A phenylalanine on a loop of elongation factor 1-beta, the target here, presents a large aromatic ring to the starting nanobody. Around it lie strands bearing both hydrophobic and charged side chains. All structures and binding effects that follow come from calculation, not experiment.

Target sequence: MGEVIALIRVMPNGVLDDVKMKTLNNKIKETIKEPAKLARLEVKDIAFGLRAVNVTVVVPDAAGGVDPIAEKLSKIESVESAEVVDVGRI

Starting nanobody: QVQLQESGGGLVQAGGSLRLSCAASAANFRLYIMGWYRQAPGKERAAAAAALEKTSYPAADSVKGRFTISRDNAKNTVYLQMNSLKPEDTAVYYCAAASLEDDFPDYWGQGTQVTVSS

Predicted structure:
């Protein structure tokens, strides 16, 4: 039985301080629910003072893919975009 | 490859305004973070403002409320409107483009001098 592993890049809509970054990370965790699993959440520095959140999710093949997850993440208030940047099978 | 060319710099009196333009030659211009760094004499280059695809923001508190960045994705152009200029805004202003994967811009213009006299 196959699973899909995906990396979703969450870009905030500006420079978020540490408190707002923590709020964003918590909202990301709340958004990812069974049958999807959050495997990793990593804050990464980007140019111009931005910090992105690299979100690794694992989704069963039968669960409708990773695009619905990325769309939900893109709706978070402080988020400019959430894009699937890598996909693999495991 | 991205090539960037700034224009609009010059000498201006304190309290005045300038508008900088940056023309880009880029496939997929809308996918870059576009913005401006500046380098004052004897200082390191520092971010001033940036524009994502939909949202723009000041990158330094010292310019908040005075500098406005905008982008026109159809013309591959970024603008920096600088108001209420102060002598400390004197610098070479560089247009810059970054991919979403790097912590420093990948591409730079040659810079345009802005000099603010008192």
């Amino acid at each position: 039985m196959g699973e899909v592993i995906a990396l979703i890049r969450v870009m905030p809509n500006g420079v978020l301080d540490d408190v707002k970054m923590k709020t964003l990370n918590n909202k990301i965790k709340e958004t990812i629910k069974e049958p999807a699993k959050l495997a990793r959440l990593e804050v990464k520095d980007i140019a111009f003072g931005l910090r992105a959140v690299n979100v690794t999710v694992v989704v069963p093949d039968a669960a409708g893919g990773v695009d619905p997850i990325a769309e939900k993440l893109s709706k978070i208030e402080s988020v400019e975009s959430a894009e699937v940047v890598d996909v693999g099978r495991i | 490859q991205v090539q960037l060319q700034e224009s609009g710099g010059g000498l201006v009196q304190a309290g005045g305004s300038l508008r900088l333009s940056c023309a880009a030659s880029a496939a997929n211009f809308r996918l870059y973070i576009m913005g401006w760094y500046r380098q004052a004499p004897g200082k390191e280059r520092a971010a001033a403002a940036a524009a994502l695809e939909k949202t723009s923001y000041p990158a330094a508190d010292s310019v908040k409320g005075r500098f406005t960045i905008s982008r026109d994705n159809a013309k591959n152009t970024v603008y920096l409107q600088m108001n209420s200029l102060k002598p400390e805004d004197t610098a070479v202003y560089y247009c810059a483009a970054a991919s979403l994967e790097d912590d420093f811009p990948d591409y730079w213009g040659q810079g345009t001098q802005v000099t603010v006299s008192s």

Numbering runs sequentially along each chain. That phenylalanine, target F48, is surrounded by binder I33, Y37, A47, A50, A96, A98 and P105, and Y37 also hydrogen-bonds to its backbone. The binder's CDR2 loop meets target N13, L50 and E80, while CDR3 reaches target R9 and M11. Every swap is in the binder, and each variant is compared with the current lead, initially this design.

With G35M in CDR1 and D103V in CDR3, predicted binding is weaker. Binder G35 only grazes target F48, and D103 lies against target D45 and I46. The variant has no reliable pose, so its contacts are unknown. Methionine may crowd the ring, but the two swaps cannot be separated.

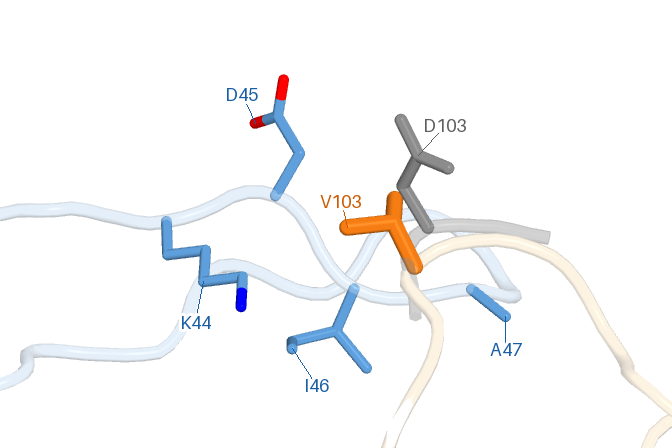
D103V laid onto the earlier design's pose near target K44, D45, I46 and A47, with the old side chain gray, the new one orange and target residues blue. Here and below, any dashes link polar atoms that lie close in one sampled model; the text counts only contacts that most of the models share.

P58V, in CDR2, is predicted to bind more tightly and becomes the current lead. Neither proline nor valine makes a lasting contact with the target, so contacts do not explain the gain. Removing proline's ring may let the backbone settle more comfortably.

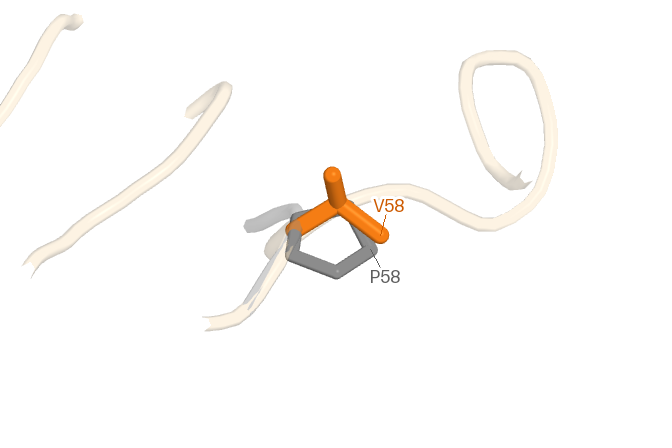
P58V, with no target residue close enough to draw.

The CDR3 pair L100I and E101V is favored by the calculation, and both are kept. Position 100 trades packing against target R9 for packing against M11. Position 101 gives up a salt bridge to R9, and its valine rests on target E83 and V85. Elsewhere, binder R30 pairs with target E83, while binder D102 loses its backbone hydrogen bond to target A47. Branched hydrophobic side chains seem to suit these strands, though neither swap can take the credit alone.

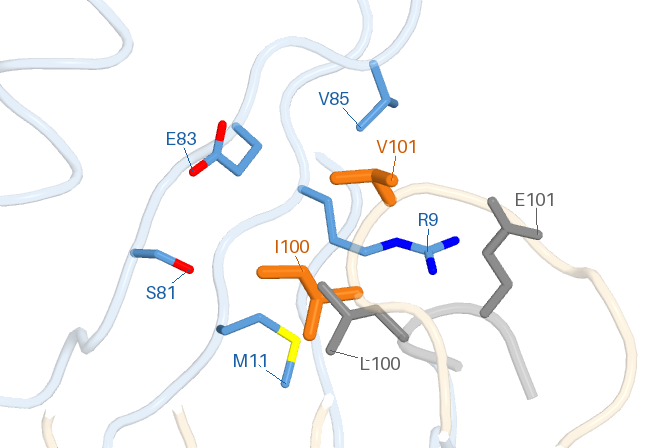
L100I and E101V with target R9, M11, S81, E83 and V85.

Combining K54R in CDR2 with D103N makes predicted binding weaker. Arginine keeps the lysine's packing and backbone hydrogen bond with target E80. Binder D103, which in the current lead forms a salt bridge with target R9, becomes a neutral asparagine that only hydrogen-bonds to it. The lost charge is the likelier cause.

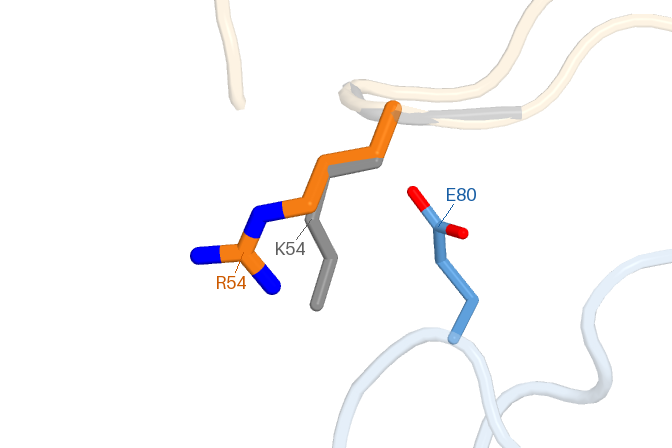
K54R beside target E80.

G35P is strongly disfavored by the calculation. The glycine sits at the edge of target F48, and with proline there the complex has no dependable pose. Proline adds bulk and removes a backbone hydrogen-bond donor, which may disturb the surface that receives the ring.

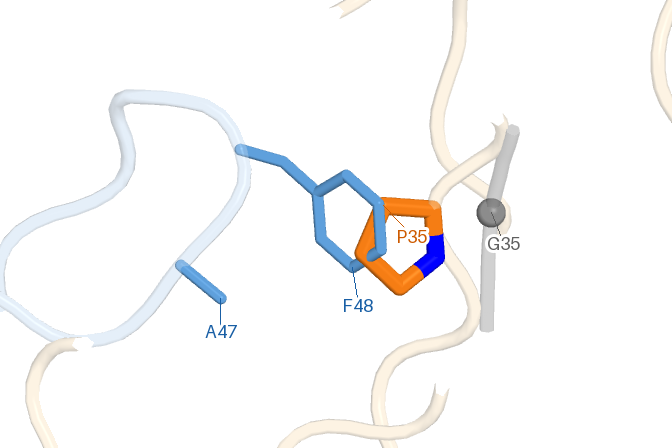
G35P laid onto the earlier design's pose, near target A47 and F48.

For T55G in CDR2, predicted binding is stronger, giving a new lead. Threonine packs against target N13 and hydrogen-bonds to E80, whereas glycine bonds to E80 through its backbone. Binder S56 takes over the N13 contact, and binder E53 now lies against target E80 and bonds to S81, although the salt bridge from binder R30 disappears. Glycine's small size and flexibility plausibly let the loop fit better.

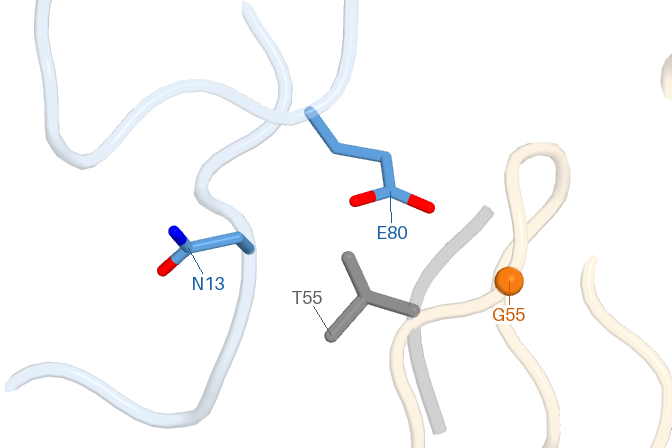
T55G with target N13 and E80.

A98I, in CDR3, is predicted to bind much more weakly. Alanine just brushes target I46 and A47, and isoleucine makes firmer contact with that A47. However, binder I33 loses its packing on target F48, and binder Y37 loses its hydrogen bond to the F48 backbone. The larger side chain appears to unseat the ring.

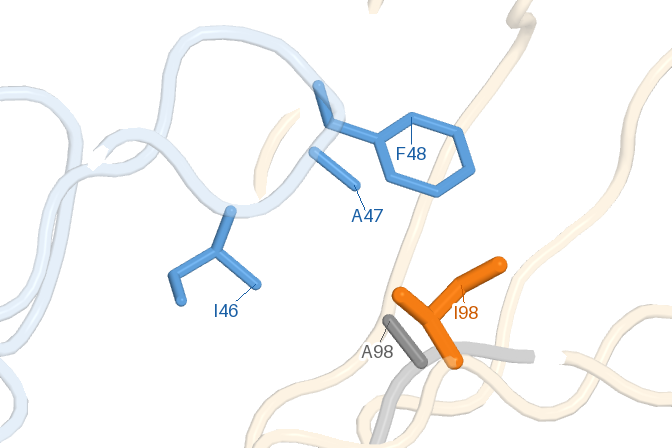
A98I with target I46, A47 and F48.

The calculation disfavors K54Y together with the CDR3 swap P105A. Tyrosine preserves the lysine's contacts with target E80 and adds S81. Position 105 has no persistent contact in either form, but binder I100 leaves target M11. The cost could come from removing a positive charge near E80 or from loosening CDR3.

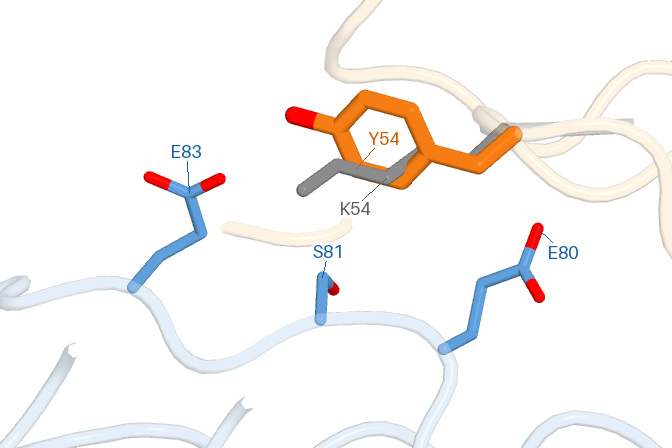
K54Y with target E80, S81 and E83.

When K54Y is paired with A98I, predicted binding is much weaker. Tyrosine again extends from target E80 to S81, and isoleucine presses on target I46 and A47. As with A98I alone, the hydrogen bond from binder Y37 to target F48 is lost, and the added packing evidently does not compensate.

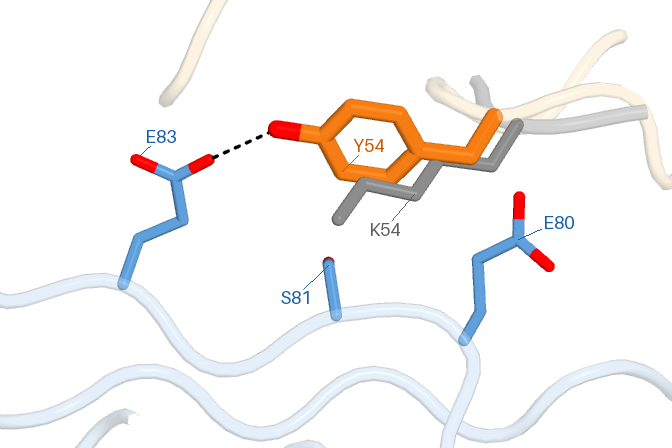
K54Y, here paired with A98I, beside target E80, S81 and E83.

The variant with E53P in CDR2 and D106M in CDR3 is predicted to bind more tightly and takes over as the current lead. Binder E53 hydrogen-bonds to target S81 but holds its negative charge close to target E80. Proline gives up both the bond and the repulsion, scarcely reaching E80. At 106, an aspartate that skims target I46 and A47 becomes a methionine lying against A47 and F48. Binder V58 also gains target L50. Relief of repulsion and hydrophobic cover for the ring are both plausible contributors.

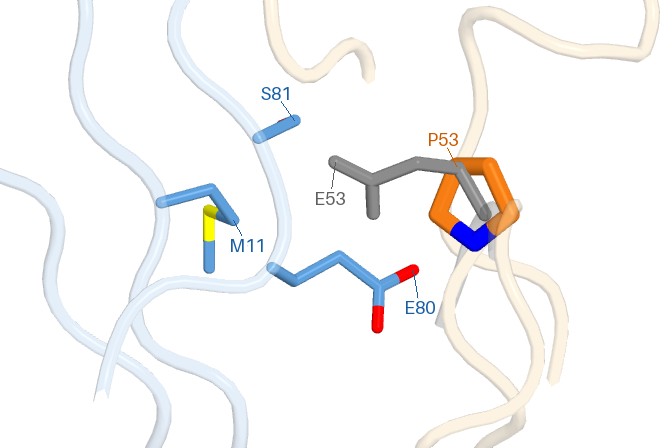
E53P with target M11, E80 and S81.

G55P with D102N, in CDR3, gives weaker predicted binding. Position 55 now makes only glancing contact with target E80, as glycine or proline, and position 102 keeps its backbone hydrogen bond to target R9. Binder S56, however, loses its backbone bond to E80, and binder V58 leaves target L50. A stiffer CDR2 or less negative charge near R9 could be responsible.

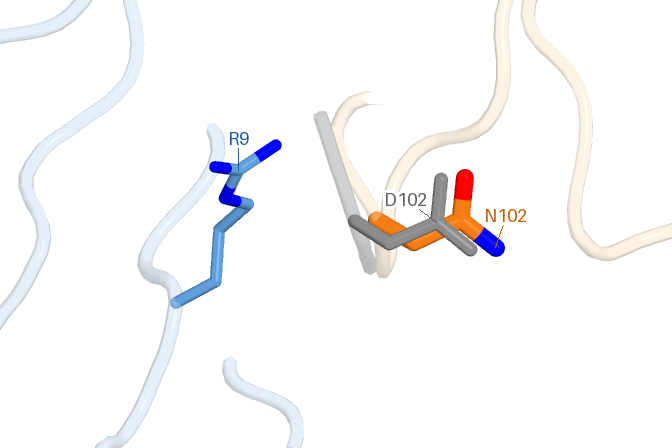
D102N beside target R9.

V101D is disfavored by the calculation. Aspartate abandons the valine's packing on target E83 and V85 to form a salt bridge with R9, while binder D102 and D103 lose their own bonds to that arginine. The new bridge thus seems merely to replace existing interactions. The result agrees with the earlier gain when glutamate left this position.

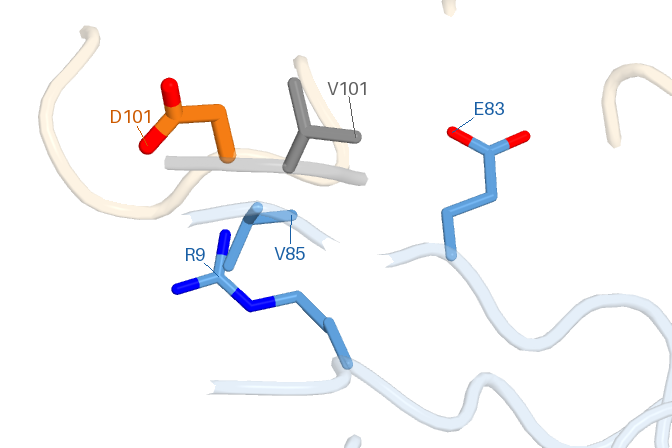
V101D with target R9, E83 and V85.

Predicted binding is weaker with S56N in CDR2. Serine touches target N13 and hydrogen-bonds to E80 through both its side chain and its backbone. Asparagine retains the N13 contact and the side-chain bond but loses the backbone bond, perhaps because its extra length holds the loop away.

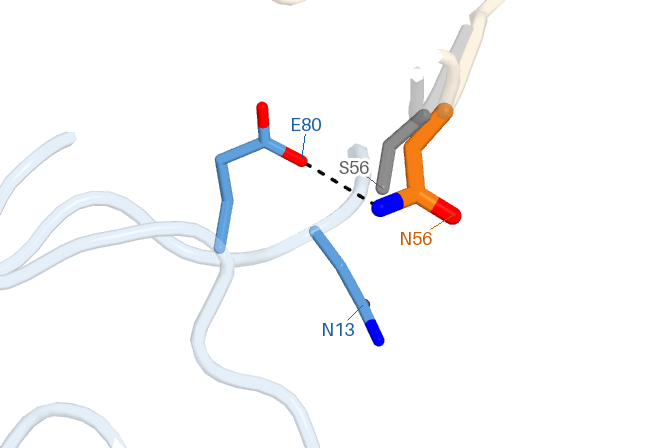
S56N with target N13 and E80.

L31N in CDR1, combined with P105A, is predicted to bind far more weakly. Neither position holds a stable contact with the target before or after. Yet CDR3 rearranges: binder F104 moves onto target R9, M11 and I46, while binder I100 leaves M11 and V101 leaves target E83. One or both of the original residues may support the loop's shape.

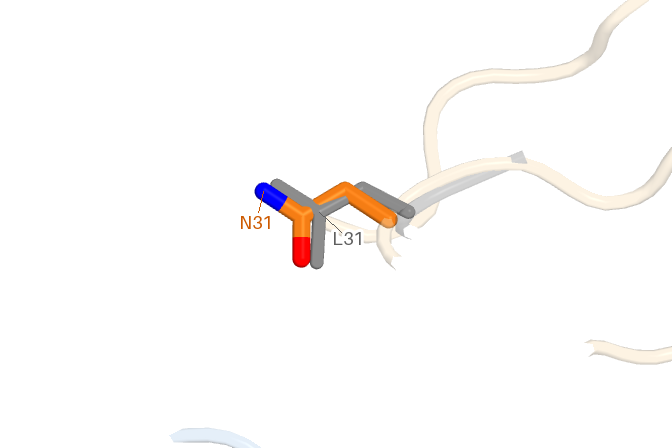
L31N, with no target residue near enough to show.

The calculation strongly disfavors G55V. Glycine grazes target E80, and valine adds only a faint touch on N13. Meanwhile binder S56 loses its backbone bond to E80, and binder V58 comes off target G14 and L50. Threonine, valine and proline all restrict the backbone more than glycine does, which suggests that this loop needs freedom at 55.

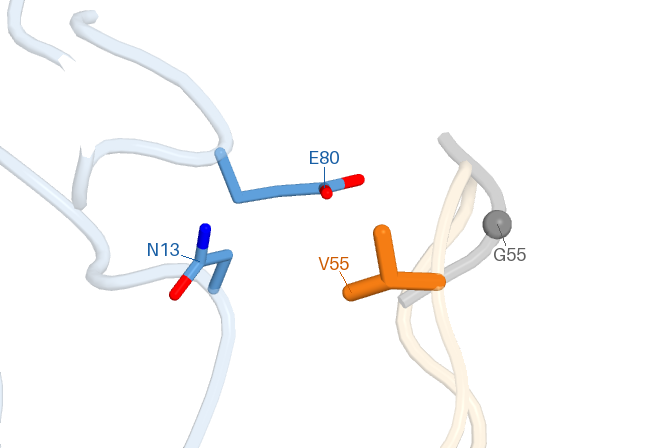
G55V with target N13 and E80.

K54Y and A98I, now applied to the lead carrying P53 and M106, make predicted binding weaker. Tyrosine once more adds target S81 to the E80 contacts. Isoleucine, replacing an alanine that hardly meets target I46 and A47, reaches F48 itself. Binder I33 and A96 lose the ring, and the Y37 hydrogen bond breaks again, so the new contact appears to displace better ones.

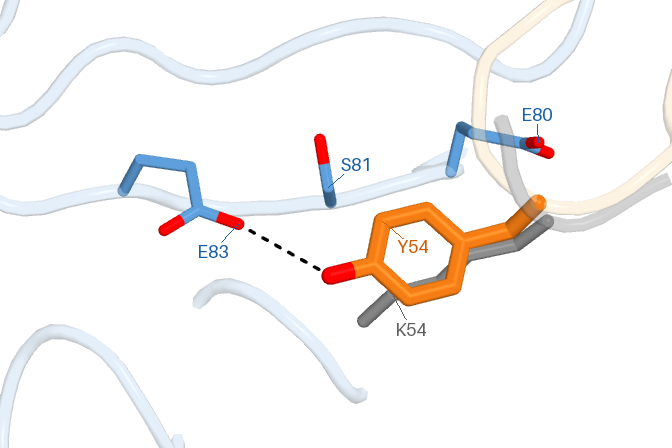
K54Y in this variant, with target E80, S81 and E83.

The best design overall carries E53P, T55G, P58V, L100I, E101V and D106M. It is predicted to bind far more tightly than the start, and its interface is modelled with confidence.

Final nanobody: QVQLQESGGGLVQAGGSLRLSCAASAANFRLYIMGWYRQAPGKERAAAAAALPKGSYVAADSVKGRFTISRDNAKNTVYLQMNSLKPEDTAVYYCAAASIVDDFPMYWGQGTQVTVSS

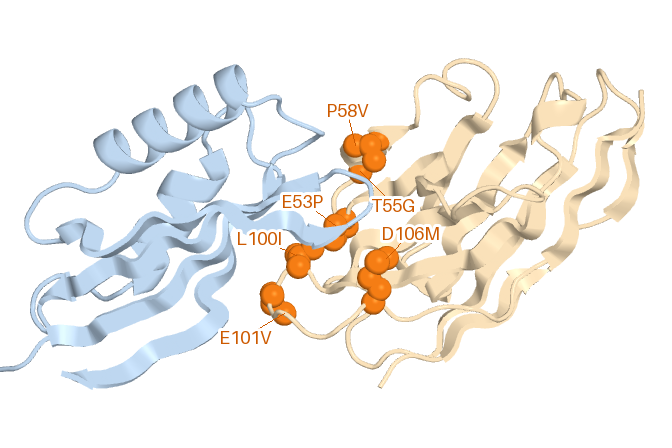
The whole final complex, with the target pale blue, the binder pale orange and side chains that differ from the start as orange spheres.

The predictions favor a roomy hydrophobic pocket for target F48, lined by binder I33, Y37, A47, A50, A96 and M106, with Y37 bonded to the target backbone. Keeping G35 and A98 small appears to preserve that pocket.

At target E80, the favored CDR2 has flexible G55, a compact hydrogen-bonding S56 and an uncharged residue at 53. Binder K54 supplies a backbone bond, while hydrophobic L52 and V58 cover target L50. In CDR3, the calculations prefer branched hydrophobic side chains at 100 and 101 against target M11, E83 and V85. They also favor keeping binder D102, whose backbone bonds to target R9, and acidic D103, which pairs with target R9 and K44.

They argue against bulk at 98, proline at 35, a branched side chain at 55 and an acid at 101. Binder L31 and P105 are safest left alone, although their swaps appear only in combinations. On this target, a new contact tends to be disfavored when it costs the hydrogen bonds already holding F48, E80 or R9.